User: A tyrosine sits in the binding site of my target, a nucleotidyltransferase domain-containing protein from Prosthecobacter sp. How does this nanobody meet it?

Target: MVAKQDIEEYCQRIAREFRPERIILFGSHAYGTPDENSDVDLMVVMPRQPGSRQEQDIQIRRRVQADFPVDLLVRDPLEVAQRLRENDTFMQVVTQHGRVMYENRHA

Starting nanobody: QVQLQESGGGLVQPGGSLRLSCAASGSTFGIEVMGWYRQVPGKERELVATIATNGSTKFADSARGRFTISRGNAKNTVYLQMNNLKPEDTAVYYCWSLSKGPKWRGTWGQGTQVTVSS

Co-folded model of the target and the binder:
Amino acid sequence: MVAKQDIEEYCQRIAREFRPERIILFGSHAYGTPDENSDVDLMVVMPRQPGSRQEQDIQIRRRVQADFPVDLLVRDPLEVAQRLRENDTFMQVVTQHGRVMYENRHA
Amino acid sequence: QVQLQESGGGLVQPGGSLRLSCAASGSTFGIEVMGWYRQVPGKERELVATIATNGSTKFADSARGRFTISRGNAKNTVYLQMNNLKPEDTAVYYCWSLSKGPKWRGTWGQGTQVTVSS
Repeated sequence: MVAKQDIEEYCQRIAREFRPERIILFGSHAYGTPDENSDVDLMVVMPRQPGSRQEQDIQIRRRVQADFPVDLLVRDPLEVAQRLRENDTFMQVVTQHGRVMYENRHA
Repeated sequence: QVQLQESGGGLVQPGGSLRLSCAASGSTFGIEVMGWYRQVPGKERELVATIATNGSTKFADSARGRFTISRGNAKNTVYLQMNNLKPEDTAVYYCWSLSKGPKWRGTWGQGTQVTVSS
């Protein structure tokens, strides 16, 4: 079973390297019944960089390596806001049932 | 694939109650959230309530205090108990589920009409 502390430390390392707006834990580790084979599902909310969405999650995985299976979704903050205005059901679940692991407060 | 079947809709007077049921079938392994949305003609679907597998629930403001959501014993059925119904609750109510597989997948039921009218 992946320990909560290991997930928290992984999120803190991402936050130091990439300074995202938020990191949200969702899926079984946040609101389900995880087992030892369950992926850790994380949404990293940060501005889109030039290139594909695959490149940002690959960059995070390379610079911040996890000792457990992680499913990373990187989303632009403006896209998250737009999806919520459109009542996107997946985004509603992530933001309502998910656990905020990191939040960058702006000035 | 997951299939969702709603039941329990109908015509009710203001102040009345209805209980909606949604049964999930098919590939139900991996369902992590189930819930209810509603749609008034000409408007977008809006969240009513969701329940996660750990039992946590979330409600839209319009439903809080009047509606409850629960899971059946087999955990593949959800219920929406609607009390003190008002004309503005008139809508098609859709069951919805979120499953983890190779990708996250949302699935909709066909909907059940709820009409609150004197």

Model: That is target Y31, contacted by CDR1 and CDR2. CDR2 also reaches target H97, while CDR3 meets hydrophobic F26, F90 and V93 and acidic D41 and D71. Numbering is sequential along each chain, not an antibody scheme. All structures and binding effects here are computed and would need confirming by experiment. Each design is compared with the parent sequence, the best so far.

User: S56Q/L98Y/W104L: good idea or bad idea for binding?

Model: Bad idea; predicted binding drops sharply. In the parent sequence, S56 hydrogen-bonds to target H97, L98 rests against target F90 and V93, and W104 covers target F26, G27, D41 and F90. The variant cannot be placed reliably. Disturbed hydrophobic packing is plausible, but no single mutation can be blamed.

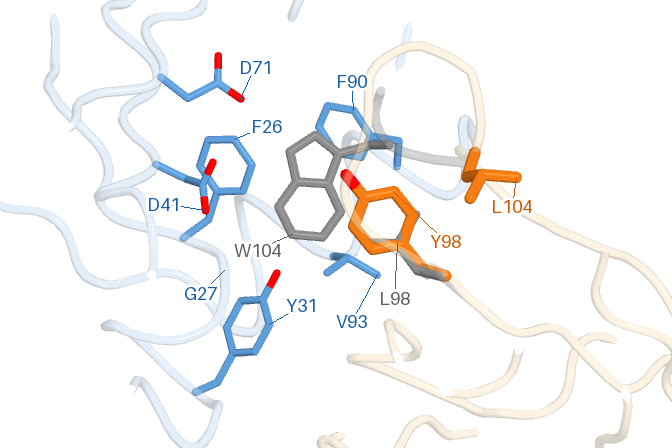
W104L and L98Y overlaid on the parent pose, with old side chains gray, new ones orange, and target residues, including F26, F90 and V93, blue. Throughout, dashed lines are the polar contacts of just the one model drawn; the description keeps to bonds found in a majority of the models.

User: How does T50L/N54D compare with the parent sequence?

Model: It probably matches it in predicted binding. Binder L50 loses threonine's hydrogen bond to target H97 and only grazes that residue and V93. Binder D54 keeps the backbone hydrogen bond with target Y31, which needs no particular side chain, and adds contact with target G32. Neither mutation is kept.

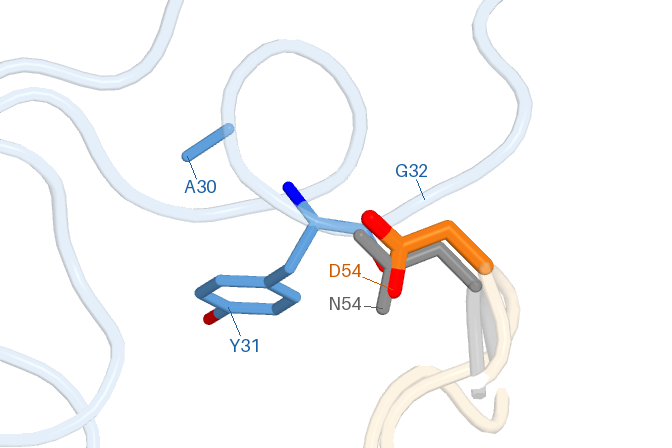
N54D beside target A30, Y31 and G32.

User: Does E32Y retain, exceed or fall short of the parent's binding?

Model: It falls short, by prediction. The tyrosine still touches target S28 and Y31, but loses glutamate's contact with G27 and hydrogen bond to the S28 backbone. The ring may fit this spot poorly, and polar contacts gained elsewhere apparently do not compensate.

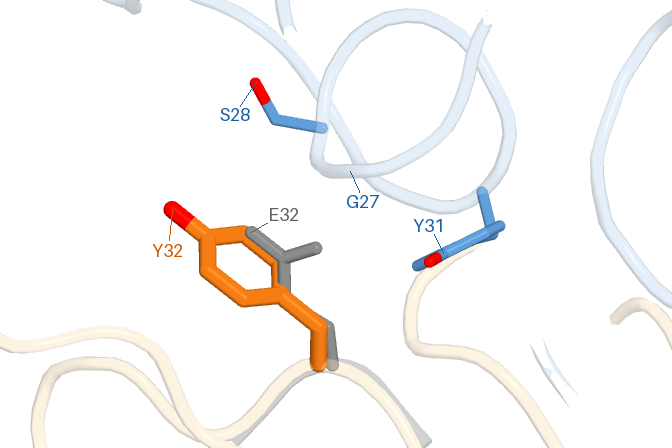
E32Y beside target G27, S28 and Y31.

User: With L98V, does the binder become less sticky?

Model: Yes, much less sticky in the model. Valine still meets target F90 and V93 and adds T89, but other binder residues lose contacts with target N87, Q96 and H97. Perhaps the shorter, branched side chain shifts how the nanobody sits.

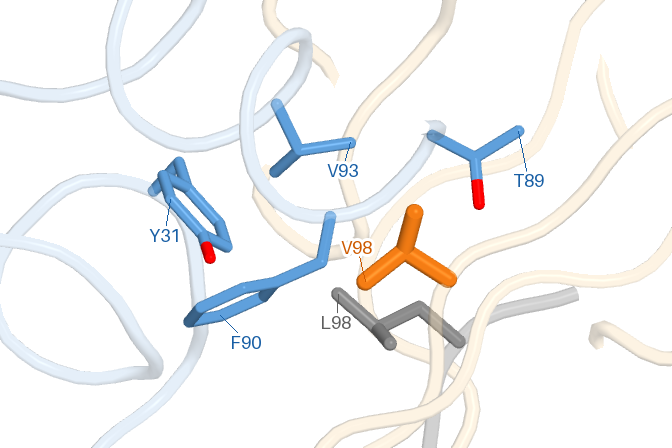
L98V among target T89, F90 and V93.

User: Tighter or looser binding after T50A?

Model: Far looser, as computed, with no dependable pose. Alanine lacks the hydroxyl that bonds to target H97. Leucine is tolerated without that bond, alongside N54D, so the trouble may be that alanine supplies neither a hydroxyl nor bulk.

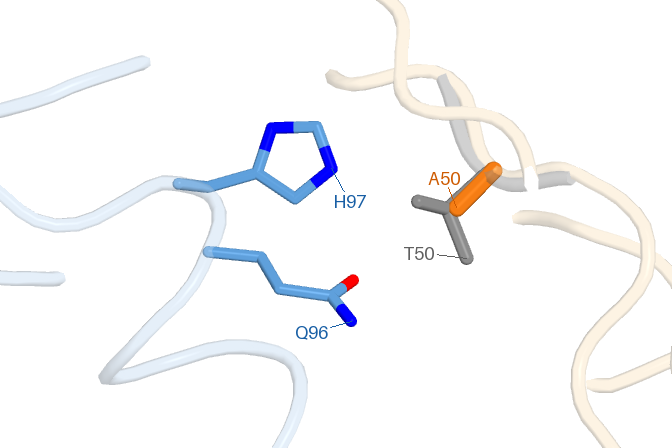
T50A overlaid on the parent pose, near target Q96 and H97.

User: Would the binder bind better or worse after T53S/L98I/W104D?

Model: Much worse, the prediction says, and its placement is uncertain. Binder T53 originally touches target G32, while L98 and W104 share target F90. Aspartate at 104 would replace a broad ring with negative charge near target D41, a likely penalty, though the mutations are not separated.

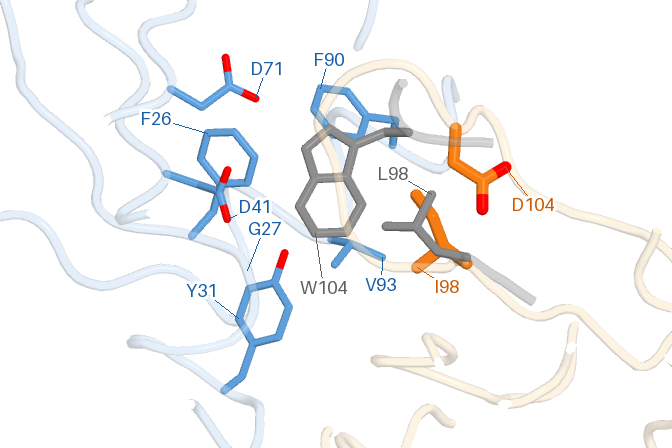
W104D and L98I near target F26, D41, F90 and V93.

User: Is K100T a good idea or a bad one?

Model: A bad one; modelled affinity falls. Lysine forms salt bridges with target D41 and D71, whereas threonine makes no lasting contact. It is presumably too short, and it has no charge to offer these acids.

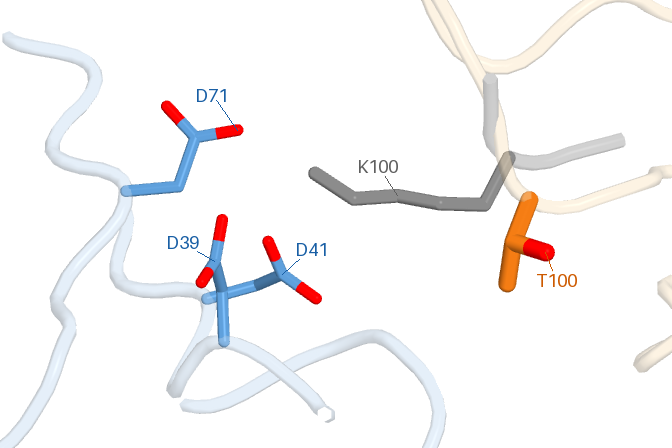
K100T with target D39, D41 and D71.

User: Evaluate V33I against the parent sequence.

Model: It is expected to perform about equally. Isoleucine keeps valine's packing against target Y31 and V93 and also reaches H97. The added contact brings no evident benefit, so binder V33 stays.

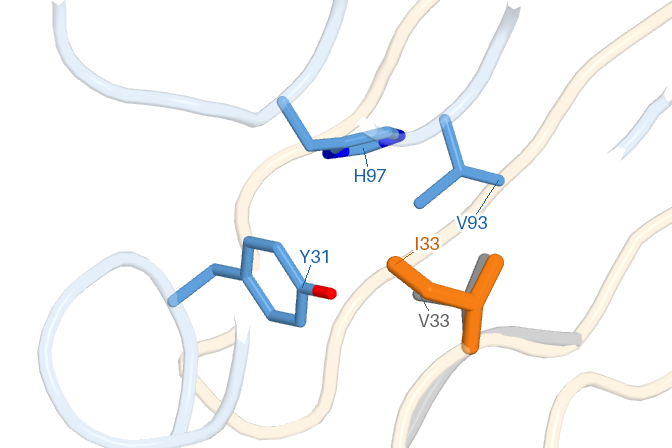
V33I among target Y31, V93 and H97.

User: Does V33L retain, exceed or fall short of the parent's binding?

Model: It is predicted to fall short. Leucine touches the same target residues as isoleucine, but binder S56 loses its bond to target H97, and binder K58 leaves target Q96. Branching near the backbone, shared by valine and isoleucine, may fit better here.

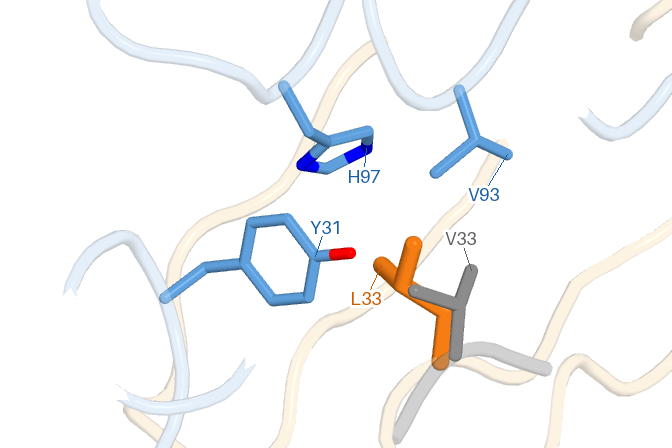
V33L among target Y31, V93 and H97.

User: Does T57S/W104M make the binder less sticky?

Model: Yes, far less by prediction, and no trustworthy pose emerges. Binder T57 only brushes target H97, whereas W104 lies against target F26 and F90. Losing the flat aromatic ring is the likelier cause, although W104 is not changed alone.

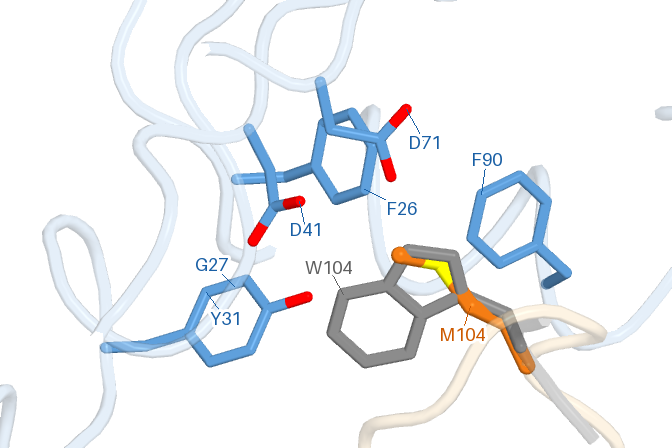
W104M near target F26, G27, D41 and F90.

User: Tighter or looser after G106V?

Model: Tighter, in the model. Glycine at this CDR3 position makes no stable contact, while valine settles against target T89 and F90, probably burying more nonpolar surface. Binder N54 also gains contact with target G32. G106V joins the parent sequence.

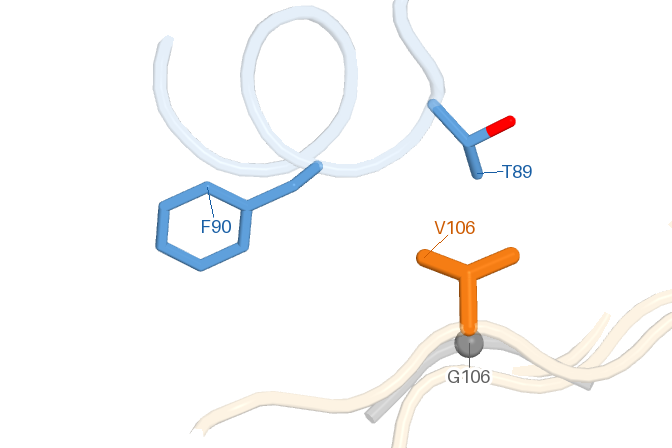
G106V beside target T89 and F90.

User: Better or worse after T50S/T53D/K58V?

Model: Better, as predicted binding goes. In CDR2, S50 preserves the hydrogen bond to target H97. Where T53 only skims the target, D53 hydrogen-bonds to its T33, touches G32 and pairs backbones with Y31. Binder V58 contacts target Q96 as well as H97. The added polar contacts may help, but credit belongs to the set, and all three carry forward.

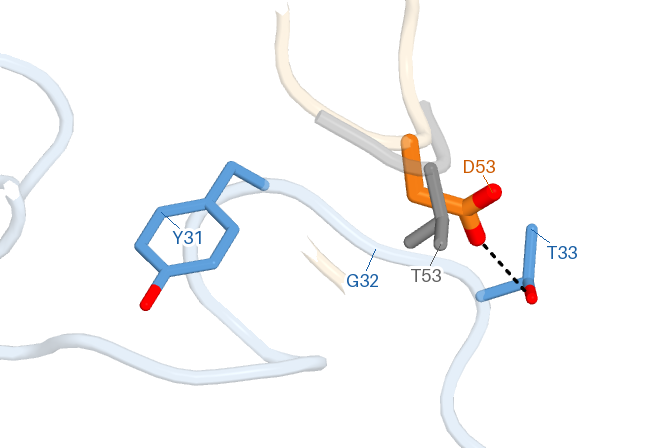
T53D beside target Y31, G32 and T33.

User: E32Q/N54G: good idea or bad idea?

Model: Good idea; computed affinity rises. Binder Q32 hydrogen-bonds to target Y31 instead of the S28 backbone. Binder G54 gives up packing against Y31 but keeps the backbone bond, while binder D53 loses its own bond to Y31 and its contact with target G32. Removing negative charge near an acidic site may help, though neither mutation is isolated. Both enter the parent sequence.

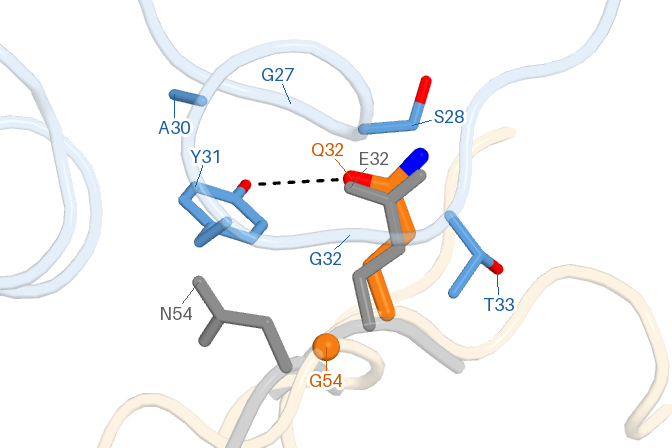
E32Q and N54G near target G27, S28, Y31 and G32.

User: How does A52V/V58S measure up?

Model: It probably underperforms the parent sequence in predicted binding. Binder V52 adds contact with target H97, while S58 leaves H97 and hydrogen-bonds to target Q96. Binder S56 loses its H97 bond too, so rearrangement around that histidine may be the cost.

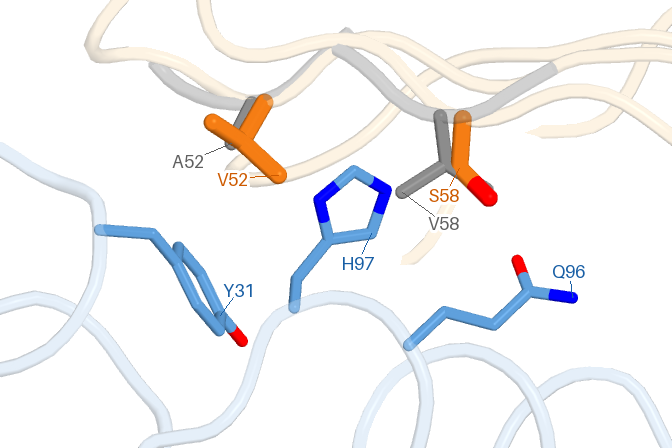
V58S and A52V near target Y31, Q96 and H97.

User: Does S50F/G55L/S56L retain, exceed or fall short of the parent's binding?

Model: It falls far short in the model. Both serines' hydrogen bonds to target H97 vanish. Binder F50 presses against target V93 and H97, L56 meets target Y31, and L55 finds no steady partner. Binder Q32 also loses target G27 and Y31, suggesting that the added bulk displaces CDR1.

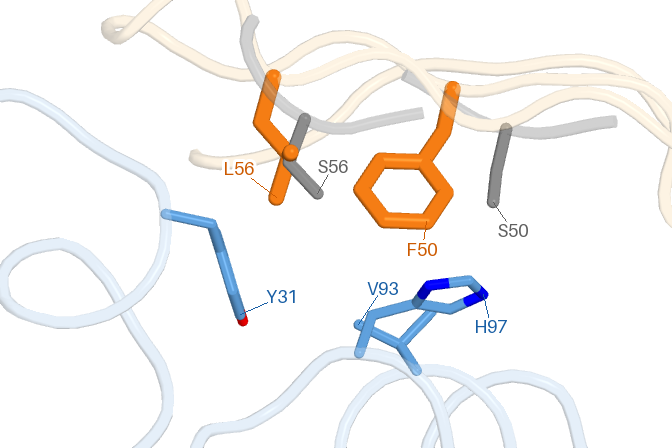
S50F and S56L near target Y31, V93 and H97.

User: With V33F/V58L/K100R, is the binder less sticky?

Model: Yes, it is predicted to be much less sticky. Binder F33 adds target H97 to valine's contacts, L58 keeps target Q96 and H97, and R100 keeps salt bridges with target D39, D41 and D71. Those contacts do not explain the drop. However, binder Q32 and D53 lose their hydrogen bonds to target Y31 and T33, possibly through crowding by the larger side chains.

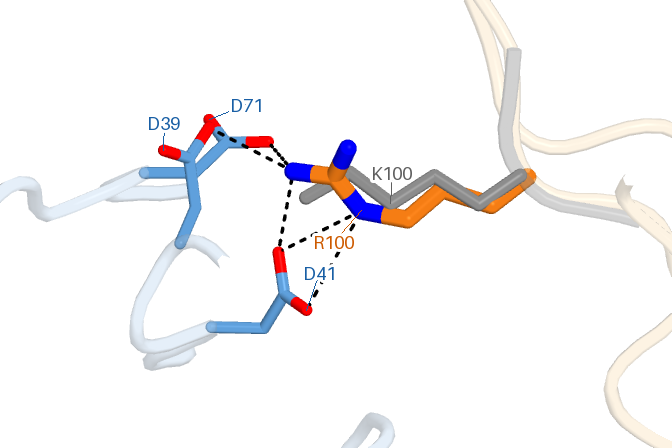
K100R with target D39, D41 and D71.

User: Which design comes out best overall?

Model: The one carrying E32Q/T50S/T53D/N54G/K58V/G106V. It is predicted to bind far better than the start, with a confidently modelled interface.

Final sequence: QVQLQESGGGLVQPGGSLRLSCAASGSTFGIQVMGWYRQVPGKERELVASIADGGSTVFADSARGRFTISRGNAKNTVYLQMNNLKPEDTAVYYCWSLSKGPKWRVTWGQGTQVTVSS

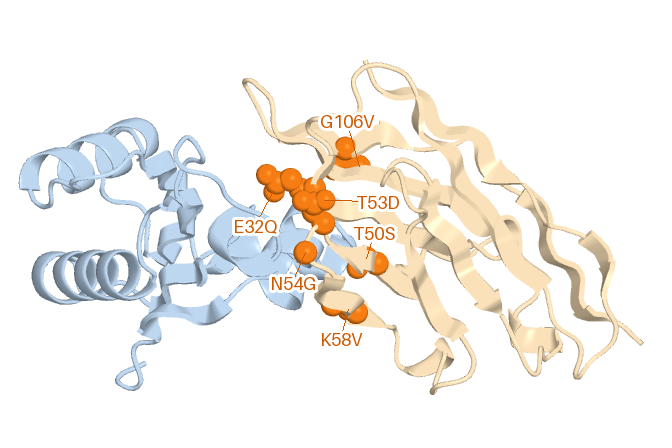
The final complex, with the target pale blue, the binder pale orange and side chains that differ from the start as orange spheres.

User: What does this target want from a binder?

Model: The predictions favor hydrophobic cover over target F26, T89, F90 and V93, supplied by binder W96, L98, W104 and V106, with a long, positive side chain, K100, facing the target's aspartates.

Around target Y31 and T33, they favor binder Q32, D53 and the G54 backbone as hydrogen-bond partners, with valine or isoleucine at binder position 33. Around target H97, they favor small hydroxyl side chains at binder 50 and 56, with valine at 58. Several of these preferences rest on grouped mutations.

In the binder, they argue against replacing W104, shortening L98, removing the charge at 100, or using alanine at 50, tyrosine at 32 or leucine at 33. Bulky combinations near target Y31 and H97 also fare poorly, since a contact gained there often comes with hydrogen bonds lost nearby.